Substitutions in a nanobody against human ENPP4

Target, ENPP4: LPPKLLLVSFDGFRADYLKNYEFPHLQNFIKEGVLVEHVKNVFITKTFPNHYSIVTGLYEESHGIVANSMYDAVTKKHFSDSNDKDPFWWNEAVPIWVTNQLQENRSSAAAMWPGTDVPIHDTISSYFMNYNSSVSFEERLNNITMWLNNSNPPVTFATLYWEEPDASGHKYGPEDKENMSRVLKKIDDLIGDLVQRLKMLGLWENLNVIITSDHGMTQCSQDRLINLDSCIDHSYYTLIDLSPVAAILPKINRTEVYNKLKNCSPHMNVYLKEDIPNRFYYQHNDRIQPIILVADEGWTIVLNESSQKLGDHGYDNSLPSMHPFLAAHGPAFHKGYKHSTINIVDIYPMMCHILGLKPHPNNGTFGHTKCLLVDQWCI

Starting nanobody: EVQLVESGGGVVQPGRSLRLSCAASGFTFSRYAMHWVRQAPGKGLEWIGYIYHSGSTYYNPSLKSLVTISRDDSTNTLYLQMNSLRAEDTAIYYCARDYWGEARTSFFDYWGKGTLVTVSS

The predicted pose of the binder on its target:
Amino acid sequence: LPPKLLLVSFDGFRADYLKNYEFPHLQNFIKEGVLVEHVKNVFITKTFPNHYSIVTGLYEESHGIVANSMYDAVTKKHFSDSNDKDPFWWNEAVPIWVTNQLQENRSSAAAMWPGTDVPIHDTISSYFMNYNSSVSFEERLNNITMWLNNSNPPVTFATLYWEEPDASGHKYGPEDKENMSRVLKKIDDLIGDLVQRLKMLGLWENLNVIITSDHGMTQCSQDRLINLDSCIDHSYYTLIDLSPVAAILPKINRTEVYNKLKNCSPHMNVYLKEDIPNRFYYQHNDRIQPIILVADEGWTIVLNESSQKLGDHGYDNSLPSMHPFLAAHGPAFHKGYKHSTINIVDIYPMMCHILGLKPHPNNGTFGHTKCLLVDQWCI
Amino acid sequence: EVQLVESGGGVVQPGRSLRLSCAASGFTFSRYAMHWVRQAPGKGLEWIGYIYHSGSTYYNPSLKSLVTISRDDSTNTLYLQMNSLRAEDTAIYYCARDYWGEARTSFFDYWGKGTLVTVSS
């Protein structure tokens, strides 16, 4: 029988929530599987870029989904959460579900994972849901388990995406213990439902399951605003993205725009594209704008207004607050093993190994995850 | 302070058209993408569509032929034109300001209070 893998993302699940809140169901999952305590994600630490990095093993500059908001000056196309279906944006890489379903006697299934409702290289996930945030976790799970159990050719790779705790993290901030405790308890209940459903359907013993996330969340405040309109007249540039990484397309001389911005705030770094730190791996794509502004942790770039955000993400990927976790269970994984850190791009070659797929060229390192796997020597 | 006020709701017969307005204040309207969202009785939120600050529009595929979103940046007003209304279009209709650079969340940073549309004979 071909190996099977279910990849689950709970958006915005900060790694240290595991230490700071109660997760009886997730802890049982970890106890019988593996935990990676910190996953170092890619810069910028936003949803679409990091979800695509998981499934391609590539930095954002290489897979082309460089932000949640993008603009291409030549074609005049723009990309957003509400306008994400043009294959133009996604075609700079090949995600694992495409590679998987092109194998003989295999198919792929998806419940809401970013990009799975788009034909990428003329190939769409064999079974998928069009994105709709009002579809319940239970319905997403019902579809995924139905496809895993009843499809021909069999579904060997499946993805499942849920919007929490990201949405609540933005609303309340990660420091709101009362509200975040309630939200995270609900998420733990969903994990319990997931495991129970897989057991009831006879899938649990032979299915590999990865539970991870794309990024964390940091506390914001009305006391930590950077007013962009105080530094530069908005007629001098086109704004492509705002906070915490602003993407600036100059309408006048780039050096003049840079000079107006460089001393705007001590809590914001201003980079010409060629001066973006090499450690971000965030330079070599035309979708990255000529100037970016990177706010310090917890600071919000605004347009001469207050902010409703109490939590945000997108900051420097070296920040522990931006890091998610990874937990996994199944026949490919050790039982009761904990690992400190991997890079998010390392997940892709590990998944390819589990599924017996030849990975495309990527930025991940298989050796970083081999200690998680029973078929690998770990020393 | 940011405010969004919808108007133009009411009772309308099936097959008719209705135009909703959303008056925006307290921010630079022309720099933000704007959404229309609705909630039918006992149902979750349903996204209708989005208009980018450049004027480009994108719609829920199930509603694409029935609705048109437009904006007038000179009056800070967002519009929703609905045609061939049916009973299932009965809902509270909200305008919402896009949450710059966020994805896959129902959290928009500012919402209107909504305007009720009832389609009944």
């Amino acid at each position: 029988l071909p190996p099977k893998l279910l990849l689950v993302s709970f958006d915005g699940f900060r790694a240290d929530y595991l230490k700071n809140y109660e997760f009886p169901h997730l802890q049982n999952f970890i106890k019988e599987g593996v935990l990676v305590e910190h996953v170092k994600n890619v810069f910028i630490t936003k949803t679409f870029p990091n979800h695509y990095s998981i499934v391609t093993g590539l930095y954002e500059e290489s897979h082309g989904i460089v932000a949640n908001s993008m603009y291409d000056a030549v074609t005049k196309k723009h990309f957003s959460d509400s306008n994400d279906k043009d294959p133009f944006w996604w075609n700079e890489a090949v995600p694992i579900w495409v590679t998987n379903q092109l194998q003989e006697n295999r198919s792929s299934a998806a419940a809401m994972w970013p990009g799975t409702d788009v034909p990428i290289h003329d190939t769409i996930s064999s079974y998928f849901m069009n994105y709709n945030s009002s579809v319940s976790f239970e319905e997403r799970l019902n579809n995924i388990t139905m496809w895993l159990n009843n499809s021909n050719p069999p579904v060997t790779f499946a993805t499942l995406y849920w919007e929490e705790p990201d949405a609540s993290g933005h609303k309340y901030g990660p420091e709101d213990k009362e509200n975040m405790s309630r939200v995270l308890k609900k998420i733990d209940d969903l994990i319990g439902d997931l495991v129970q459903r897989l057991k009831m359907l006879g899938l649990w013993e032979n299915l590999n399951v990865i539970i991870t996330s794309d990024h964390g969340m940091t506390q914001c405040s009305q006391d930590r605003l950077i007013n962009l309109d105080s530094c530069i007249d908005h007629s001098y540039y086109t704004l492509i993205d705002l906070s915490p990484v602003a993407a600036i397309l100059p309408k006048i001389n780039r050096t003049e725009v840079y000079n107006k911005l460089k001393n705007c705030s001590p809590h914001m770094n201003v980079y010409l594209k060629e001066d973006i730190p090499n450690r971000f791996y965030y330079q070599h794509n035309d979708r990255i704008q000529p100037i970016i502004l990177v706010a310090d942790e917890g600071w919000t770039i605004v347009l001469n207004e207050s902010s409703q955000k109490l939590g945000d993400h997108g900051y420097d990927n070296s920040l522990p607050s931006m890091h998610p976790f990874l937990a996994a269970h199944g026949p490919a994984f050790h039982k009761g093993y904990k690992h400190s850190t991997i890079n998010i791009v390392d997940i892709y070659p590990m998944m390819c190994h589990i599924l017996g797929l030849k990975p495309h060229p990527n930025n991940g390192t298989f050796g970083h995850t081999k200690c998680l796997l029973v078929d690998q020597w770990c020393i | 302070e940011v405010q969004l006020v919808e108007s133009g709701g009411g009772v309308v017969q099936p097959g008719r058209s209705l135009r909703l307005s959303c008056a925006a204040s307290g921010f630079t309207f022309s720099r933000y993408a704007m959404h229309w969202v609705r909630q039918a009785p006992g149902k979750g939120l349903e996204w209708i569509g989005y208009i980018y600050h450049s004027g480009s529009t994108y719609y829920n595929p199930s509603l694409k032929s029935l609705v048109t979103i437009s904006r007038d940046d000179s009056t800070n007003t967002l519009y929703l034109q609905m045609n061939s209304l049916r009973a299932e279009d009965t809902a509270i209709y909200y305008c919402a300001r896009d949450y710059w650079g966020e994805a896959r969340t129902s959290f928009f940073d500012y919402w209107g209070k909504g305007t009720l549309v009832t389609v009944s004979s």

The site includes a target pocket around K46, F48, D81 and H170, occupied by the binder's CDR3 loop. CDR1 lies against target D229, H234 and L303, and CDR2 against target H78 to N83. Numbering is sequential along each chain, without an antibody scheme. All structures and binding effects are computational predictions, not experimental measurements. Each step modifies the best design so far, called the parent.

What's the likely effect of S56Q in CDR2? Likely no real change. The serine has no steady partner, while the longer glutamine hydrogen-bonds to target H78. The extra bond brings no clear benefit, and the parent stays.

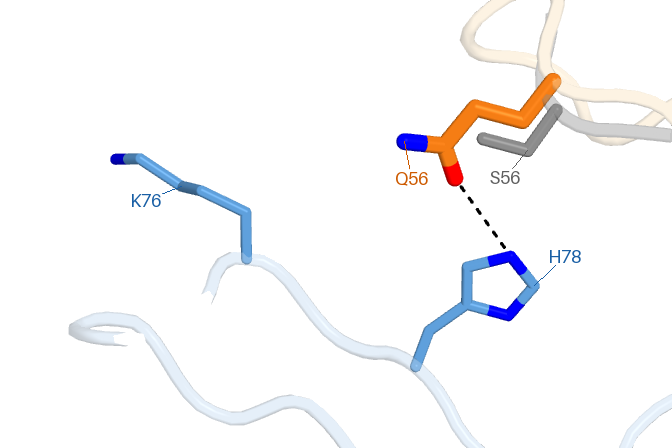
S56Q near target K76 and H78, with the old side chain gray, the new one orange and target residues blue. Throughout, dashed lines are the polar contacts of just the one model drawn; the description keeps to bonds found in a majority of the models.

Does the Y50E variant, altered in CDR2, bind more tightly than the parent? Yes, it is predicted to. The tyrosine rests against target S82 and hydrogen-bonds to S80. Glutamate bonds to S82 instead, while binder Y52 takes over S80, so a smaller polar residue may suit this serine-lined surface. Y50E is carried forward.

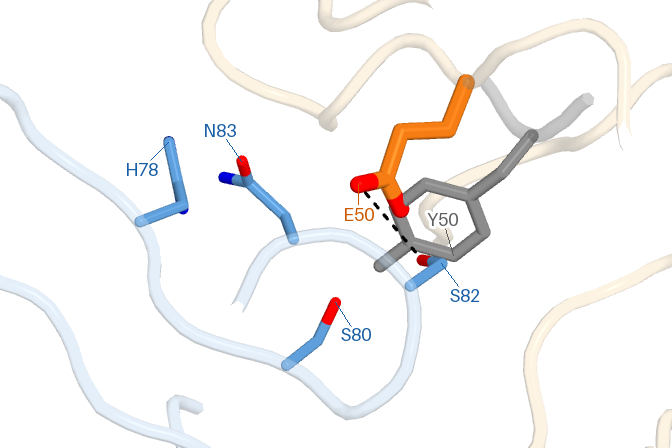
Y50E beside target H78, S80, S82 and N83.

Does E50N with T105Y in CDR3 leave affinity intact? Yes, predicted affinity is intact. Asparagine gives up the hydrogen bond to target S82, while the tyrosine ring extends threonine's packing on target A167 to H170. The effects may cancel or both be small, and neither substitution is kept.

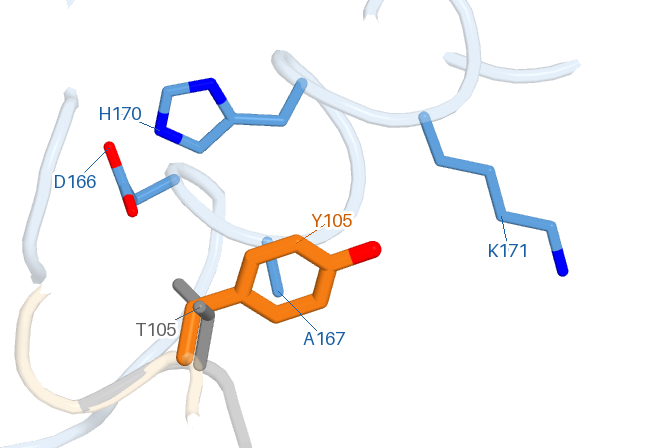
T105Y near target D166, A167, H170 and K171.

What's the likely effect of E50N with Y52H in CDR2? Likely little change. Here asparagine preserves the bond to target S82. Histidine lies against target H78 as tyrosine does, but loses the bond to S80. The parent stays.

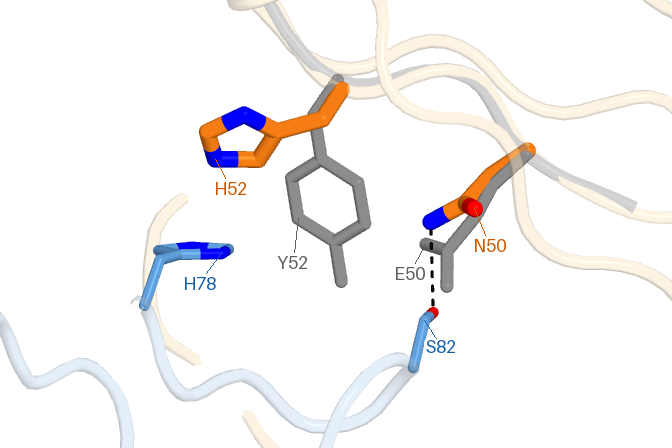
Y52H and E50N near target H78 and S82, with the old binder overlaid on the new pose.

Does E50N with E102Q in CDR3 give tighter binding? Yes, slightly, in the prediction. N50 only grazes target S82. Neutral Q102 gives up glutamate's salt bridge to target K309 and hydrogen bond to H170, but also removes a negative charge beside target D312. Relief of that repulsion may help, although E102Q is not tested alone. Both substitutions are carried forward.

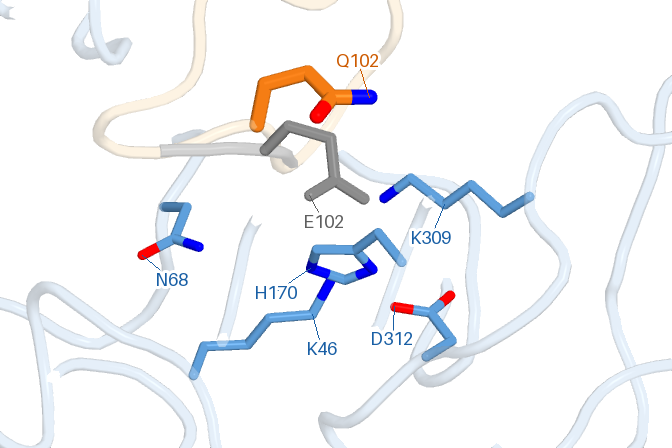
E102Q among target K46, N68, H170, K309 and D312.

Do N50Q and Q102E leave affinity intact? No, predicted affinity drops. Q50 hydrogen-bonds to target S82, and E102 recovers target H170 and K309 but again sits near D312. Binder W100 and G101 lose backbone-mediated bonds to target L239 and D241. The contacts do not single out a cause, and the pair is discarded.

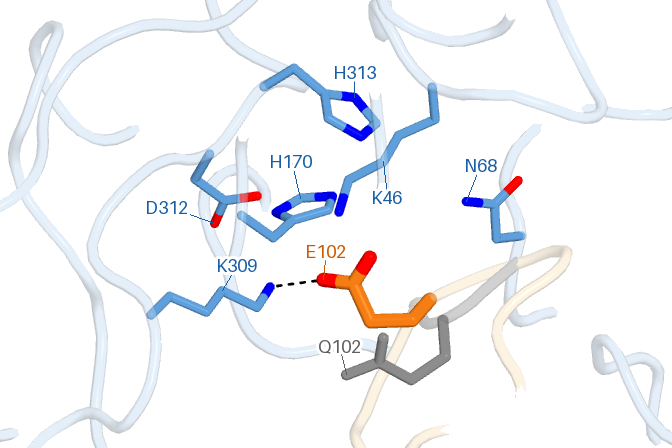
Q102E among target K46, H170, K309, D312 and H313.

What's the likely effect of combining S30D in CDR1, S54T and G55D in CDR2, and D98H and Q102E in CDR3? Likely a gain in binding. Position 30, previously unengaged, hydrogen-bonds to target H234. T54 keeps serine's bond to target H78 and, with its added methyl group, packs against Y71 and H78. D55 finds no steady partner, and H98 only brushes target S80 and S82.

E102 now forms a salt bridge with target K46 and a hydrogen bond with H313, though acidic D166 and D312 are close. Its value may therefore depend on how it sits in the pocket. All five substitutions are carried forward, and none can be credited alone.

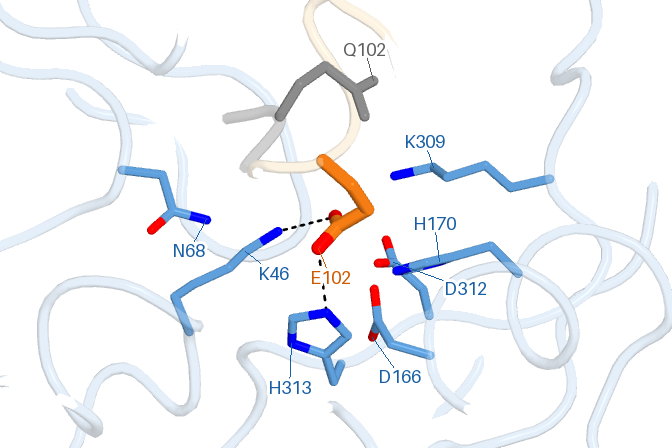
Q102E among target K46, D166, H170, D312 and H313.

Does the variant with T28D and D30S in CDR1 bind more tightly? No; predicted binding is slightly weaker. T28's hydrogen bond to target D229 and D30's to H234 both disappear, and the replacements only skim H234. Aspartate at 28 may also be a poor neighbor for acidic D229. The parent stays.

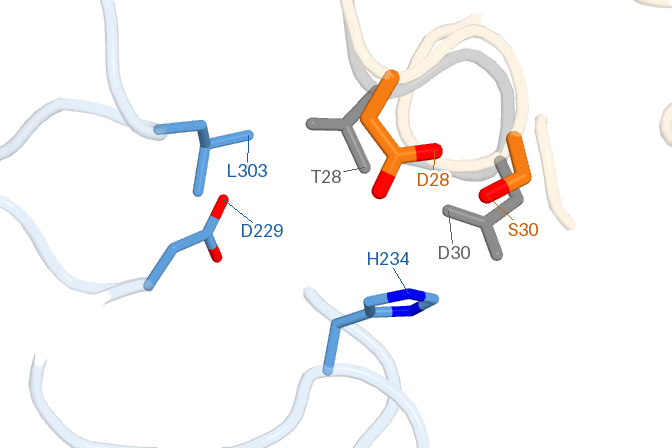
T28D and D30S near target D229, H234 and L303.

Do T54D and S56E in CDR2 leave affinity intact? Yes, computed affinity holds. D54 retains target H78 but loses Y71, while E56 trades a bond to the target K76 backbone for packing against H78. Binder T28 and D30 also lose their hydrogen bonds, as new contacts form elsewhere. Neither substitution is kept.

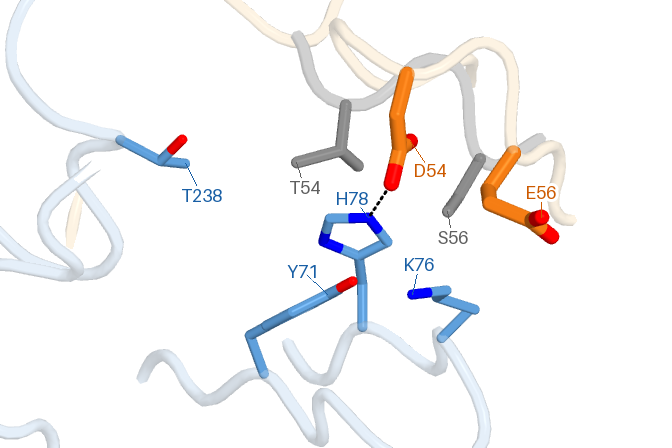
T54D and S56E near target Y71, K76, H78 and T238.

What's the likely effect of D30S with H53P in CDR2? Likely a loss in binding. Serine loses the bond to target H234. Proline, which cannot donate a hydrogen bond, loses histidine's bond to the target L239 backbone and may also distort the loop. Either substitution could contribute, and both are discarded.

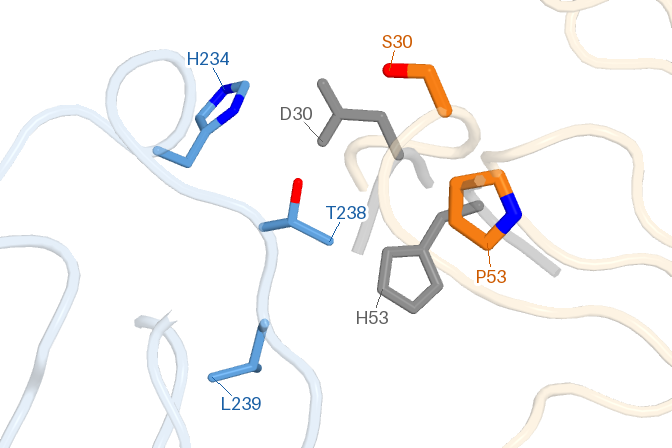
H53P and D30S near target H234, T238 and L239.

Does the D30H variant bind more tightly than the parent? No; modelled binding is slightly weaker. Histidine lies against target H234 without aspartate's hydrogen bond, and nearby binder T28 loses hold of target D229 and H234. This single substitution suggests that a small hydrogen-bond acceptor suits position 30.

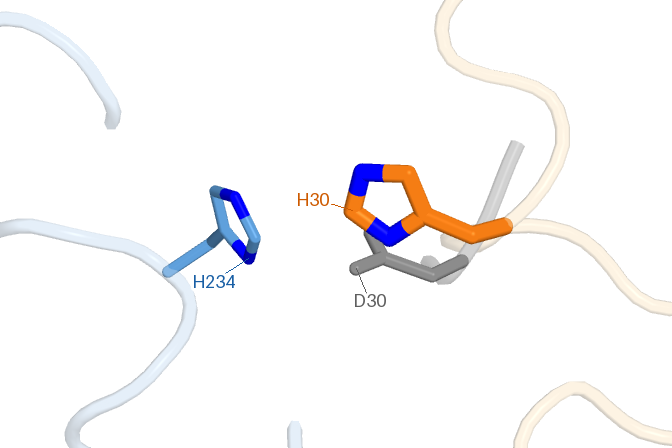
D30H beside target H234.

Do S106K and F107A in CDR3 leave affinity unchanged? No, predicted affinity actually rises slightly. The long lysine reaches target Q308 for a hydrogen bond, where serine has no steady contact. Alanine gives up phenylalanine's packing against target D81 and S82. The new bond may help, as may removing a hydrophobic ring from a polar patch. Both are carried forward.

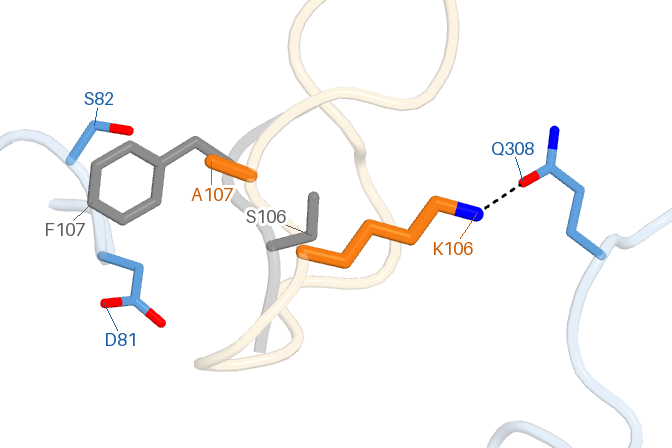
F107A and S106K near target D81, S82 and Q308.

What's the likely effect of A107S? Likely no real change. Alanine just grazes target S82, and serine similarly brushes D81 and S82, so the added hydroxyl appears to contribute little. The parent stays.

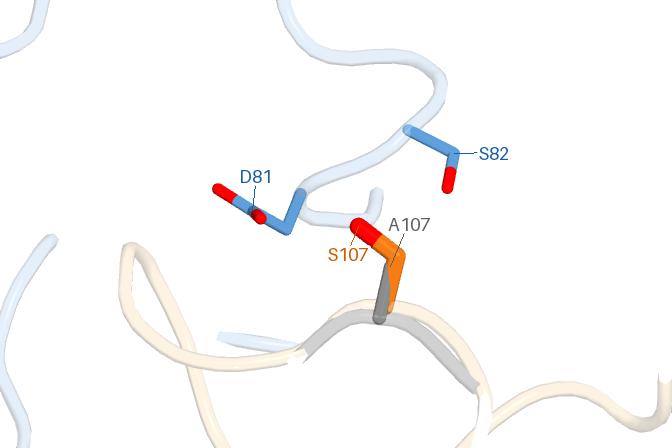
A107S beside target D81 and S82.

Does T54D with Y99V in CDR3 give tighter binding? No, predicted binding is essentially unchanged. D54 again keeps target H78 and loses Y71. Valine removes tyrosine's faint contact with target K309, suggesting that this ring is dispensable. Neither is kept.

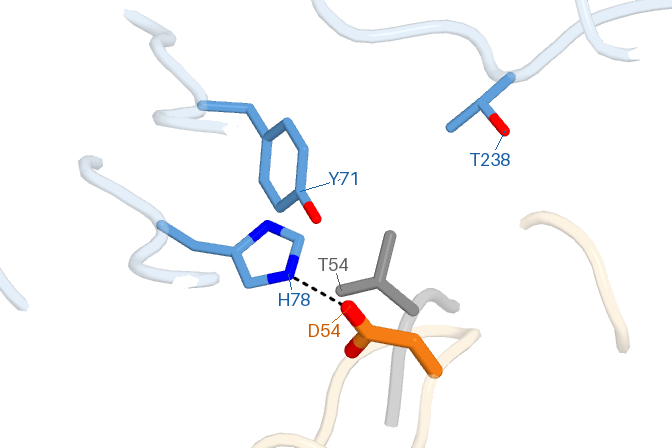
T54D near target Y71, H78 and T238.

Do T54D and A107S leave affinity intact? Yes, it is expected to hold. D54 keeps the hydrogen bond to target H78 without threonine's packing, and S107 now bonds to target D81. The exchange offers no clear advantage, so the parent stays.

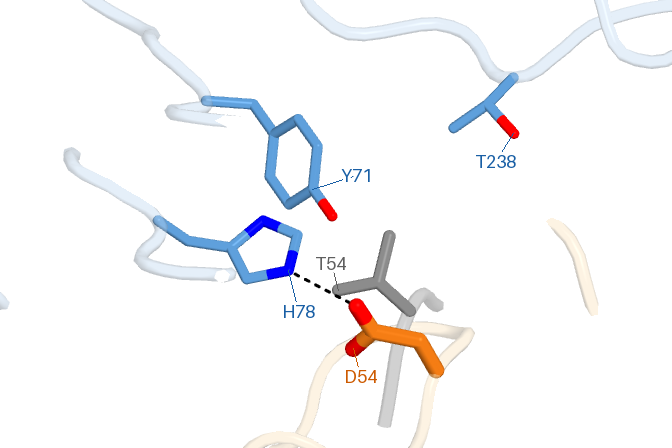
T54D with target Y71, H78 and T238.

What's the likely effect of T54D, Y99V and A107S together? Likely little change. D54 holds target H78 but not Y71, while V99 and S107 make no steady contact. The light contacts they replace appear to matter little, and the parent stays.

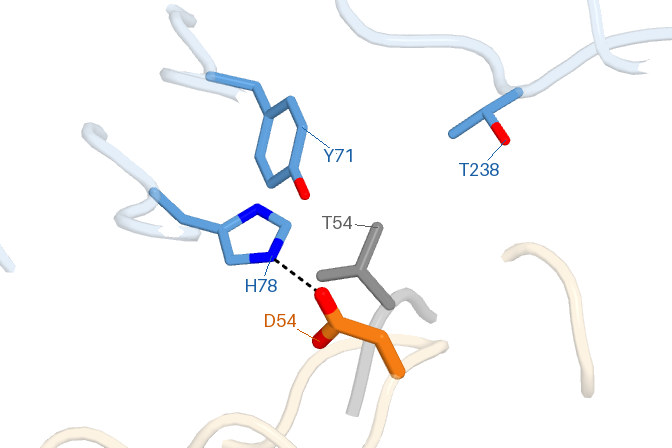
T54D beside target Y71, H78 and T238.

The best design carries S30D, Y50N, S54T, G55D, D98H, S106K and F107A. It is predicted to bind far better than the starting nanobody, with a confidently modelled interface.

Its sequence: EVQLVESGGGVVQPGRSLRLSCAASGFTFDRYAMHWVRQAPGKGLEWIGNIYHTDSTYYNPSLKSLVTISRDDSTNTLYLQMNSLRAEDTAIYYCARHYWGEARTKAFDYWGKGTLVTVSS

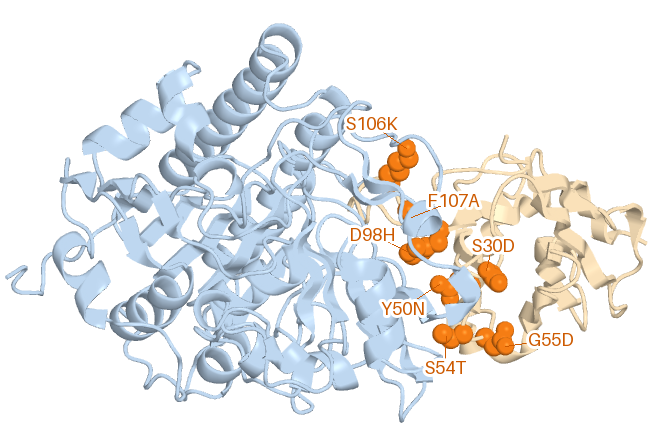
The final complex, with the target pale blue, the binder pale orange and side chains that differ from the start as orange spheres.

The predictions favor a binder that engages this target with all three loops. Binder W100 packs along target L239 to L242, and R104 lies against target F48, Y131 and Y161 while pairing with D81. Binder R31 and R97 form salt bridges with target D229 and E305. These aromatic and basic residues appear to anchor the interface, although none is tested by substitution.

Around them, the favored binder side chains are mostly polar: threonine at 28 and aspartate at 30 facing target H234, asparagine or glutamate rather than tyrosine at 50, histidine at 53 for the target L239 backbone, and threonine or aspartate at 54 for target H78. Glutamate at 102 is accommodated in the best design, where it pairs with target K46, and lysine at 106 with a small residue at 107 gives a slight predicted edge.

The predictions disfavor histidine at 30, D30S combined with T28D or H53P, and the pairing of N50Q with Q102E. The substitutions tried at 56 and 99 make little difference, and an added hydrogen bond does not by itself ensure tighter predicted binding.